The target was thioredoxin H-type-like isoform X1 from Camellia sinensis.

Target sequence: MGGSYSDLGLDKSESEADDGSSPITTLKSVKDWDNKVAESKTPQNKNKLIVVDFTASWCIFCKIIAPAVKEYAQKYSNVEFLKIDMTSPQTPFMDVARKYDVRGYPTFIMMKNGESVEKVIGAKDYMCSRINRGESWIPW

Starting minibinder: PSEEEEIDELEEELEEVPKNPDALDAIRDRVNEMLDKGPPSPETIKRIMRLRRALFELVIERFA

In silico complex, binder last:
């Protein structure tokens, strides 16, 4: 029964072409990030929870949890869901990830009023680090 | 204390979180400690991922 985790990916390998209509906002630039942080500090938004999903498409655990994140984004309409795509090594978001000590994917930062109030780590470095961003996951 | 016994305990404790929200932090810390010991078996990792999904939703509810 080898140490394969392939059943984790196959069971959760649903469509990833659900952008456009999703309540999850994929940030495209650090300027977008700065604007969201500033918006979170306004009197209208200071109590609104923002969930920031640092994710990468080569990470199997990101793929496994993605349907749940989409479900929660629809269920908790009073919560703003942001996605920061770290797939590319040339991502403009490395300094943002470093600020929040993001060491693996997925990592969720819970924010209110421009400040992190909680951090939920979906995987440890050995499970879904940048070093394992190749075509296959090797957990050993 | 085996990985399976610890996961059994965490799953039971998770069911009590609505009655005791402070337990959420302890469950999170114990899951992180298990993962710090190294990669679990494939069966254990599936259970851990289900626990983390449940913890994630409960964290959303706590702060929403």
């Amino acid at each position: 029964m080898g140490g394969s985790y392939s059943d984790l990916g196959l069971d959760k390998s649903e469509s990833e072409a659900d952008d456009g209509s999703s309540p999850i906002t994929t940030l495209k630039s650090v300027k977008d990030w700065d604007n969201k942080v500033a918006e979170s500090k306004t009197p209208q938004n200071k109590n609104k929870l923002i969930v920031v999903d640092f994710t990468a498409s080569w990470c199997i655990f990101c793929k496994i949890i993605a349907p749940a994140v989409k479900e929660y984004a629809q269920k908790y309409s009073n919560v703003e869901f942001l996605k920061i795509d770290m797939t590319s090594p040339q991502t403009p978001f490395m300094d943002v990830a470093r600020k929040y000590d993001v060491r693996g994917y997925p990592t969720f930062i819970m924010m209110k009023n421009g400040e992190s109030v909680e951090k939920v780590i979906g995987a440890k470095d050995y499970m879904c680090s940048r070093i394992n961003r190749g075509e296959s996951w090797i957990p050993w | 204390p085996s990985e399976e016994e610890e996961i059994d305990e965490l799953e039971e404790e998770l069911e009590e979180v609505p009655k005791n929200p402070d337990a959420l932090d302890a469950i999170r810390d114990r899951v992180n400690e298990m993962l710090d010991k190294g990669p679990p078996s494939p069966e254990t990792i599936k259970r851990i991922m289900r626990l983390r999904r449940a913890l994630f939703e409960l964290v959303i509810e706590r702060f929403a």

All structures and outcomes were computed, with nothing measured in the lab.

The first mutant changed arginine 28 to tryptophan in the binder's second helix, and the predicted verdict was neutral for binding. A salt bridge to target Glu118 gave way to packing on target Val120, apparently an even trade. Arg28 stayed.

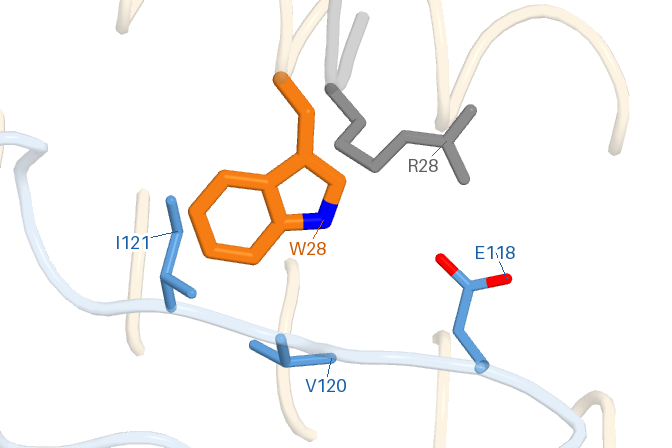
Arginine 28 to tryptophan near target Glu118 and Val120, with the old side chain gray, the new one orange and target residues blue. Only one of the repeated predictions is pictured each time, with dashes for its possible hydrogen bonds; a bond that most other predictions lack is treated as absent in the text.

What phenylalanine 56 to leucine and isoleucine 60 to leucine produced, in the third helix, was unaltered predicted binding. The smaller Leu56 kept target Tyr72 and Phe108 but lost Val51, Met110 and Val120, while Leu60 preserved isoleucine's contacts. The pair was set aside.

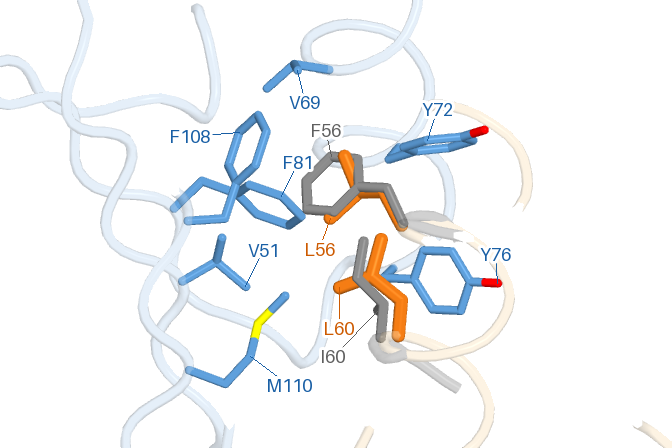
Phenylalanine 56 and isoleucine 60, each to leucine, with target Tyr72, Phe81 and Phe108.

Arginine 53 to aspartate with phenylalanine 56 to tyrosine was expected to weaken binding greatly. No reliable pose emerged, and both were discarded. The original residues had lain against largely nonpolar target surface, including Ile65 and Phe108, which may have suited a carboxylate or hydroxyl poorly.

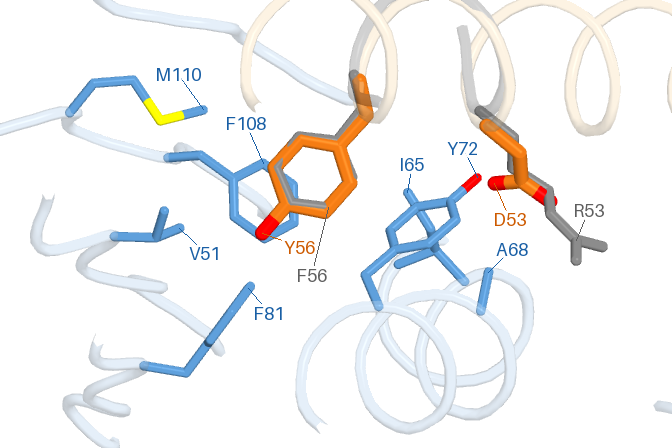
Arginine 53 to aspartate and phenylalanine 56 to tyrosine, with target Ile65, Tyr72 and Phe108.

Against the target, proline 40 to lysine with phenylalanine 56 to leucine made for a better predicted binder. Lys40, in a loop, found no lasting partner, and Leu56 again covered target Tyr72 and Phe108. Elsewhere, binder Leu35 moved onto target Phe61 and Ala123, and binder Asn32 hydrogen-bonded to the target's Ile121 backbone. That rearrangement may have helped, and this became the best design so far.

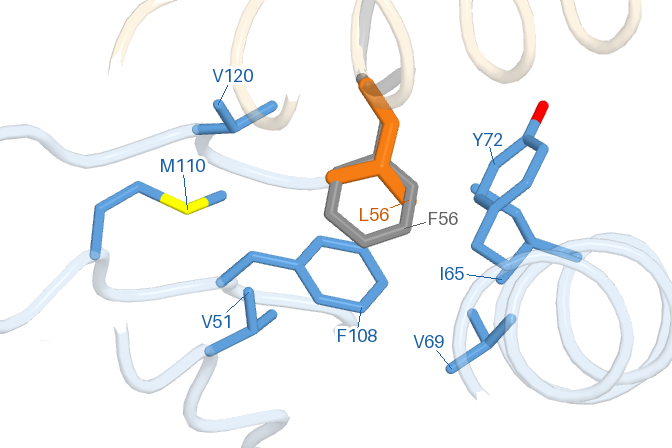
Phenylalanine 56 to leucine, with target Tyr72 and Phe108.

By the model's reckoning, the arginine 28 to leucine mutant bound about as well as the best design so far. Like tryptophan, leucine exchanged the salt bridge with target Glu118 for contact with Val120, suggesting that the charge was dispensable. Arginine was retained.

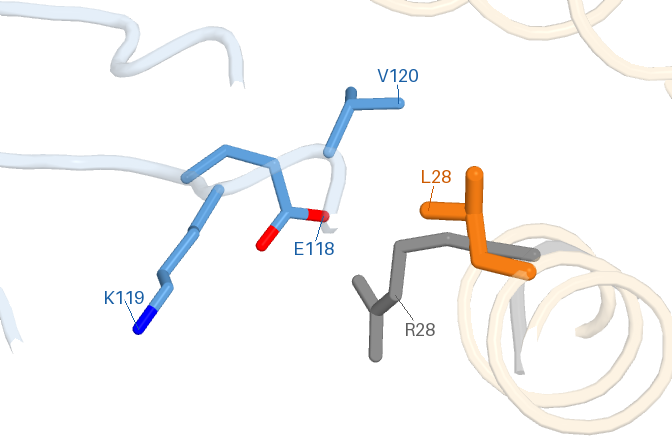
Arginine 28 to leucine, with target Glu118 and Val120.

The next mutant combined leucine 35 to glutamate, leucine 56 to valine, valine 59 to threonine and isoleucine 60 to leucine, and the predicted verdict was destabilizing for binding. The pose shifted, and Glu35 left target Phe61 and Ala123 for Lys124 and Tyr126. Leu60 lost target Met110, while Val56 and Thr59 held their predecessors' partners. Added polarity on a hydrophobic face was a plausible cause, and none was kept.

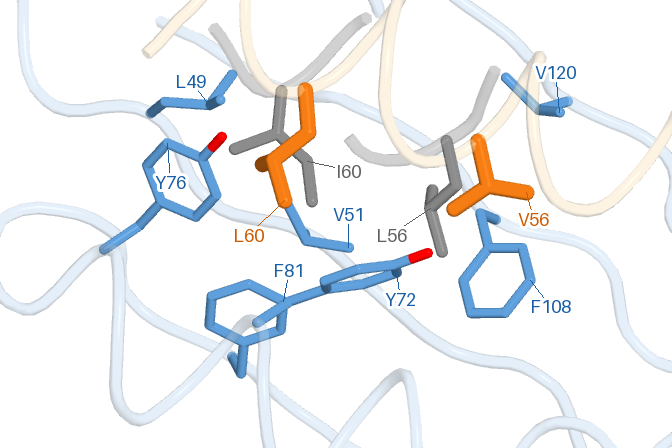
Leucine 56 to valine and isoleucine 60 to leucine, with target Tyr72, Phe81 and Val120.

What isoleucine 45 to glutamine, arginine 53 to alanine, phenylalanine 63 to tyrosine and alanine 64 to glutamine produced was tighter predicted binding. Tyr63 preserved the ring's packing and added hydrogen bonds to target Glu118 and the Val117 backbone, while terminal Gln64 reached target Tyr76. Gln45 met target Phe61, and Ala53 gave up a salt bridge to target Glu71. The new polar bonds may have contributed, and all four were carried forward.

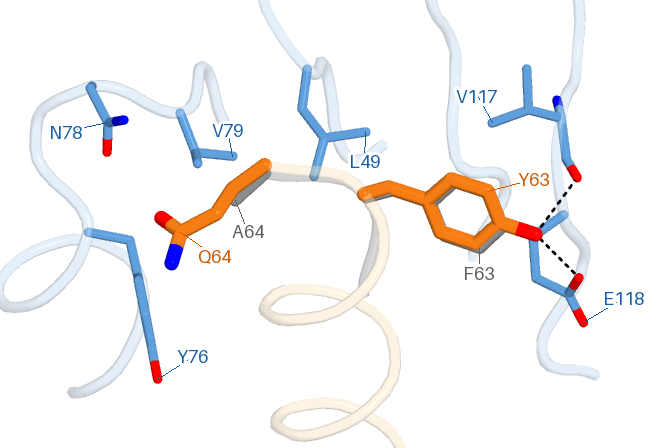
Phenylalanine 63 to tyrosine and alanine 64 to glutamine, with target Tyr76, Val117 and Glu118.

Alanine 53 to glutamine with isoleucine 60 to methionine was expected to weaken binding sharply. Gln53 added target Ala68, and Met60 touched the same residues as isoleucine, so the contacts did not explain the drop. Both were discarded.

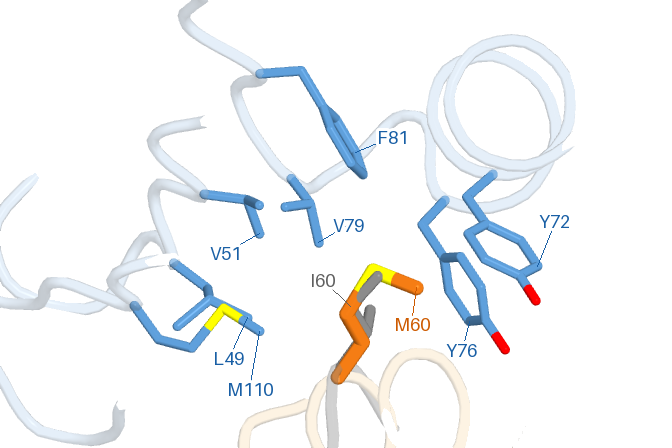
Isoleucine 60 to methionine, with target Val51, Tyr72, Tyr76 and Phe81.

Methionine 49 to proline with arginine 52 to phenylalanine made for a better predicted binder. Arg52 had hydrogen-bonded to the target's Ile121 backbone, whereas Phe52 spread across target Phe61, Ile65, Phe108 and Val120, a nonpolar patch that probably suited a ring better. Pro49 kept target Phe61 and Ile64 and reached Trp137. Both joined the best design so far.

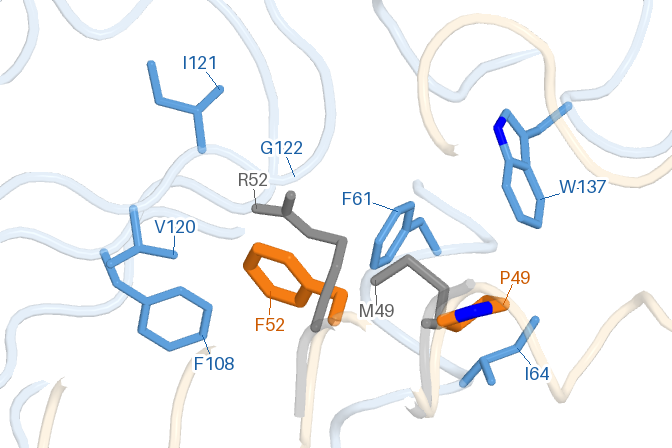
Methionine 49 to proline and arginine 52 to phenylalanine, with target Phe61, Ile64 and Phe108.

By the model's reckoning, proline 39 to valine, proline 42 to lysine, lysine 46 to arginine and phenylalanine 52 to tyrosine together matched the best design so far. Tyr52 added hydrogen bonds to the target backbone at Pro106 and Val120. However, Val39 traded target Trp137 and Trp140 for Tyr126, and Lys42 and Arg46 made no stable contact. Gains and losses may have cancelled, and none was adopted.

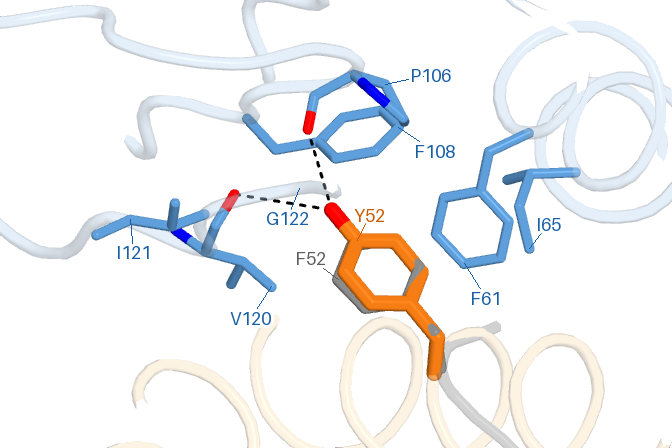
Phenylalanine 52 to tyrosine, with target Phe61, Pro106 and Val120.

For proline 39 to lysine with leucine 56 to isoleucine, the predicted verdict was destabilizing for binding. Lys39 lost proline's packing on target Trp137 and Trp140, while Ile56 added target Val120. Valine at 56 had also accompanied a decline, so branching near the helix backbone may have been unfavorable. Neither was kept.

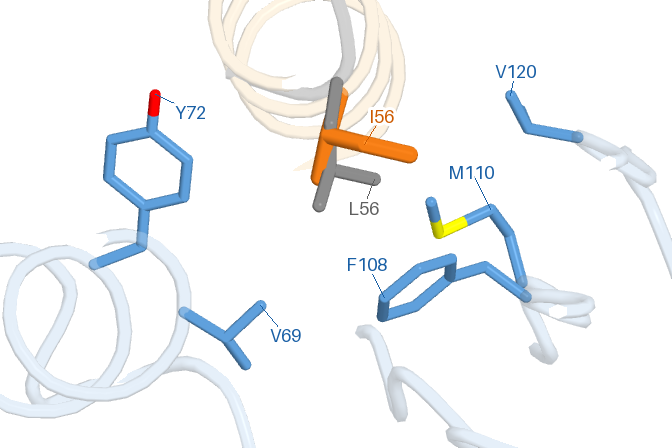
Leucine 56 to isoleucine, with target Tyr72, Phe108 and Val120.

What glutamate 57 to leucine and valine 59 to arginine produced was much weaker predicted binding. Leu57 could not replace glutamate's salt bridge to target Lys75 or its hydrogen bond to Tyr76. Arg59 paired with target Glu118 but left Val120, and the pose shifted. The new salt bridge apparently did not compensate, and both were dropped.

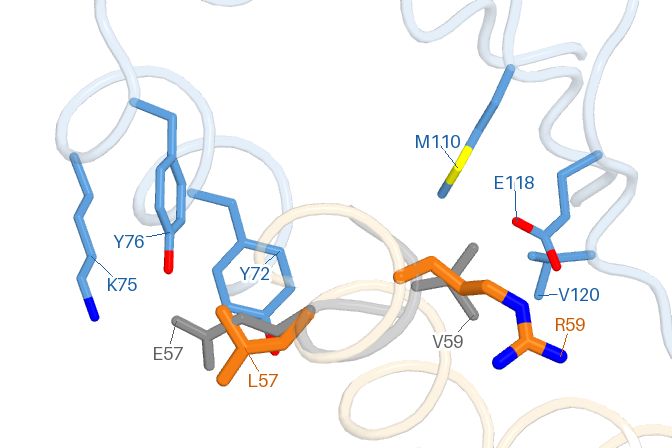
Glutamate 57 to leucine and valine 59 to arginine, with target Lys75, Tyr76 and Glu118.

Proline 39 to valine with alanine 53 to lysine was expected to strengthen binding. Val39 only grazed target Tyr126, but Lys53 packed on target Ile65 and Ala68, beyond alanine's reach, presumably through its hydrocarbon stem. Glutamine had made those contacts too, so they were not a full explanation. Both substitutions were carried forward.

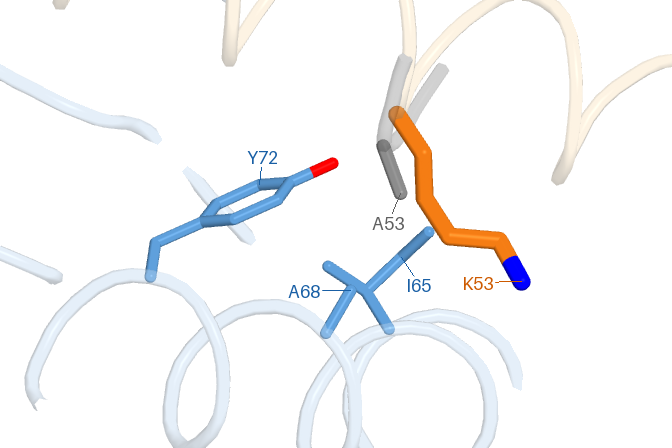
Alanine 53 to lysine, with target Ile65, Ala68 and Tyr72.

Glycine 38 to methionine made for a far worse predicted binder. Methionine reached target Pro139, but binder Asn32 lost its hydrogen bond to the target's Ile121 backbone. The loop may have needed a backbone shape that glycine adopts easily, and Gly38 stayed.

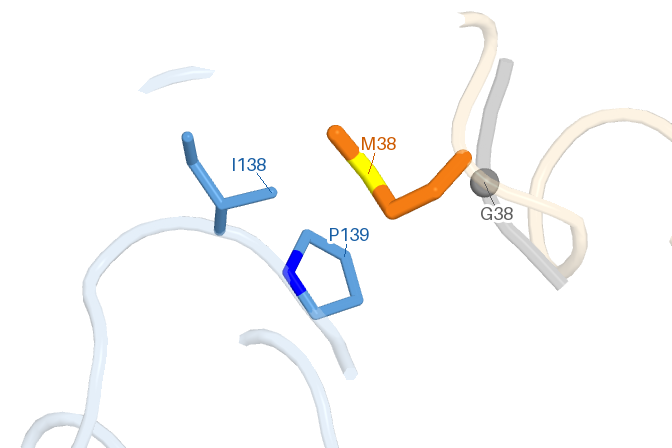
Glycine 38 to methionine near target Ile138 and Pro139, with the old binder laid onto the new pose.

By the model's reckoning, the mutant with leucine 35 to methionine and isoleucine 48 to tyrosine bound more weakly than the best design so far. Met35 left target Gly122 for Tyr126 and Met127, Tyr48 stayed on target Phe61, and binder Phe52 lost target Pro106. The pair was not kept.

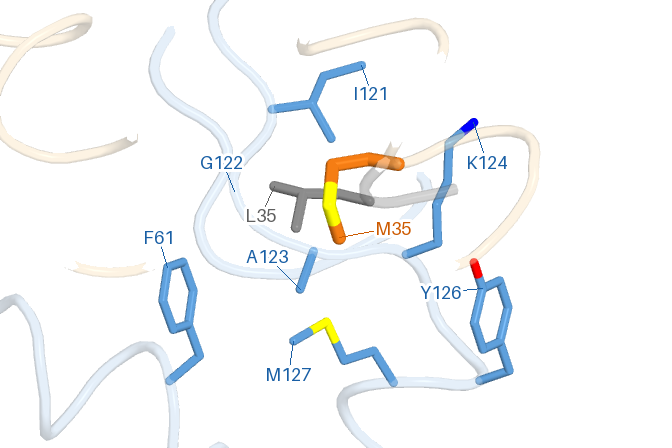
Leucine 35 to methionine, with target Gly122, Tyr126 and Met127.

For leucine 35 to methionine alone, the predicted verdict was stabilizing for binding. The longer, flexible side chain covered target Phe61, Ile121, Gly122 and Ala123, and binder Asp36 gained a salt bridge to target Arg103. This implicated Tyr48 in the previous decline, perhaps because it crowded methionine away from Phe61. Met35 joined the best design so far.

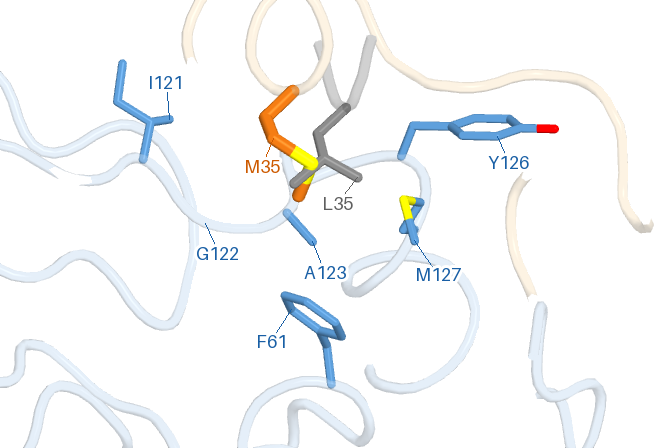
Leucine 35 to methionine, with target Phe61, Ile121, Gly122 and Ala123.

What valine 31 to asparagine and valine 59 to threonine produced was much weaker predicted binding. Asn31 gained a hydrogen bond to the target's Ile121 backbone, and Thr59 added target Val120, but binder Met35 lost target Phe61. Burying polar groups may have cost more than it returned, and both were discarded.

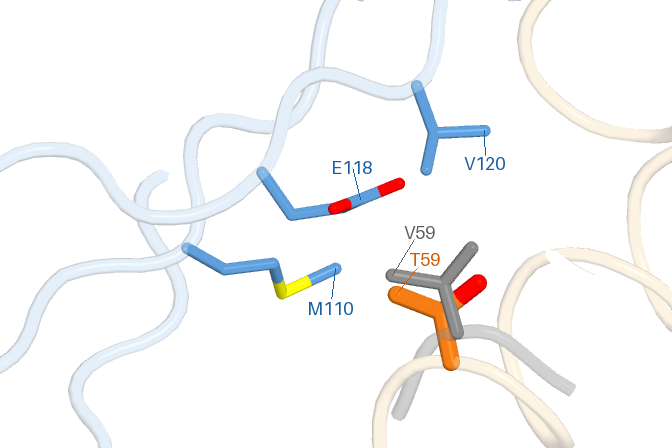
Valine 59 to threonine, with target Met110, Glu118 and Val120.

The best design overall was the mutant that added methionine 35 alone, predicted to bind far better than the start, with a confidently modelled interface.

Final sequence: PSEEEEIDELEEELEEVPKNPDALDAIRDRVNEMMDKGVKSPETQKRIPRLFKALLELVIERYQ

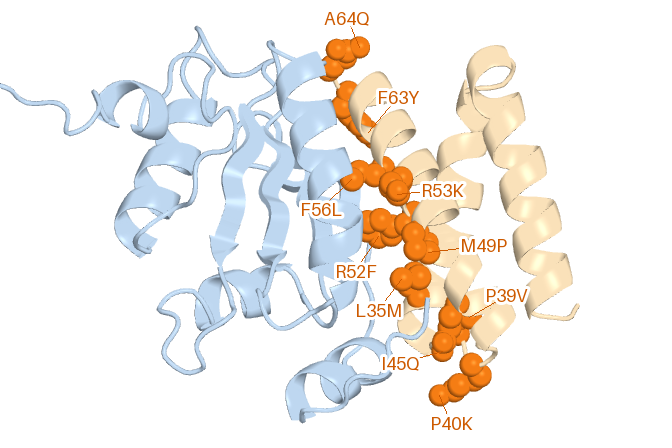
The final complex, with the target pale blue, the binder pale orange and side chains that differ from the start as orange spheres.

The predictions favored a hydrophobic binder core: flexible methionine at 35 and an aromatic ring at 52 beside target Phe61, leucine at 56 on target Tyr72 and Phe108, valine at 59 on target Met110, and isoleucine at 60 on target Tyr76 and Phe81. Around it, they favored polar partners, with binder Glu57 at target Lys75 and Tyr76, binder Tyr63 at target Glu118, and binder Asp36 at target Arg103, plus lysine at 53 along the target's helix. Position 28 tolerated charged or hydrophobic side chains.

They disfavored methionine in place of binder Gly38 and tyrosine at 48 alongside Met35. Polar residues at 31, 35 or 59, valine, isoleucine or tyrosine at 56, and loss of Glu57 also looked best avoided, although those were only tried alongside other substitutions.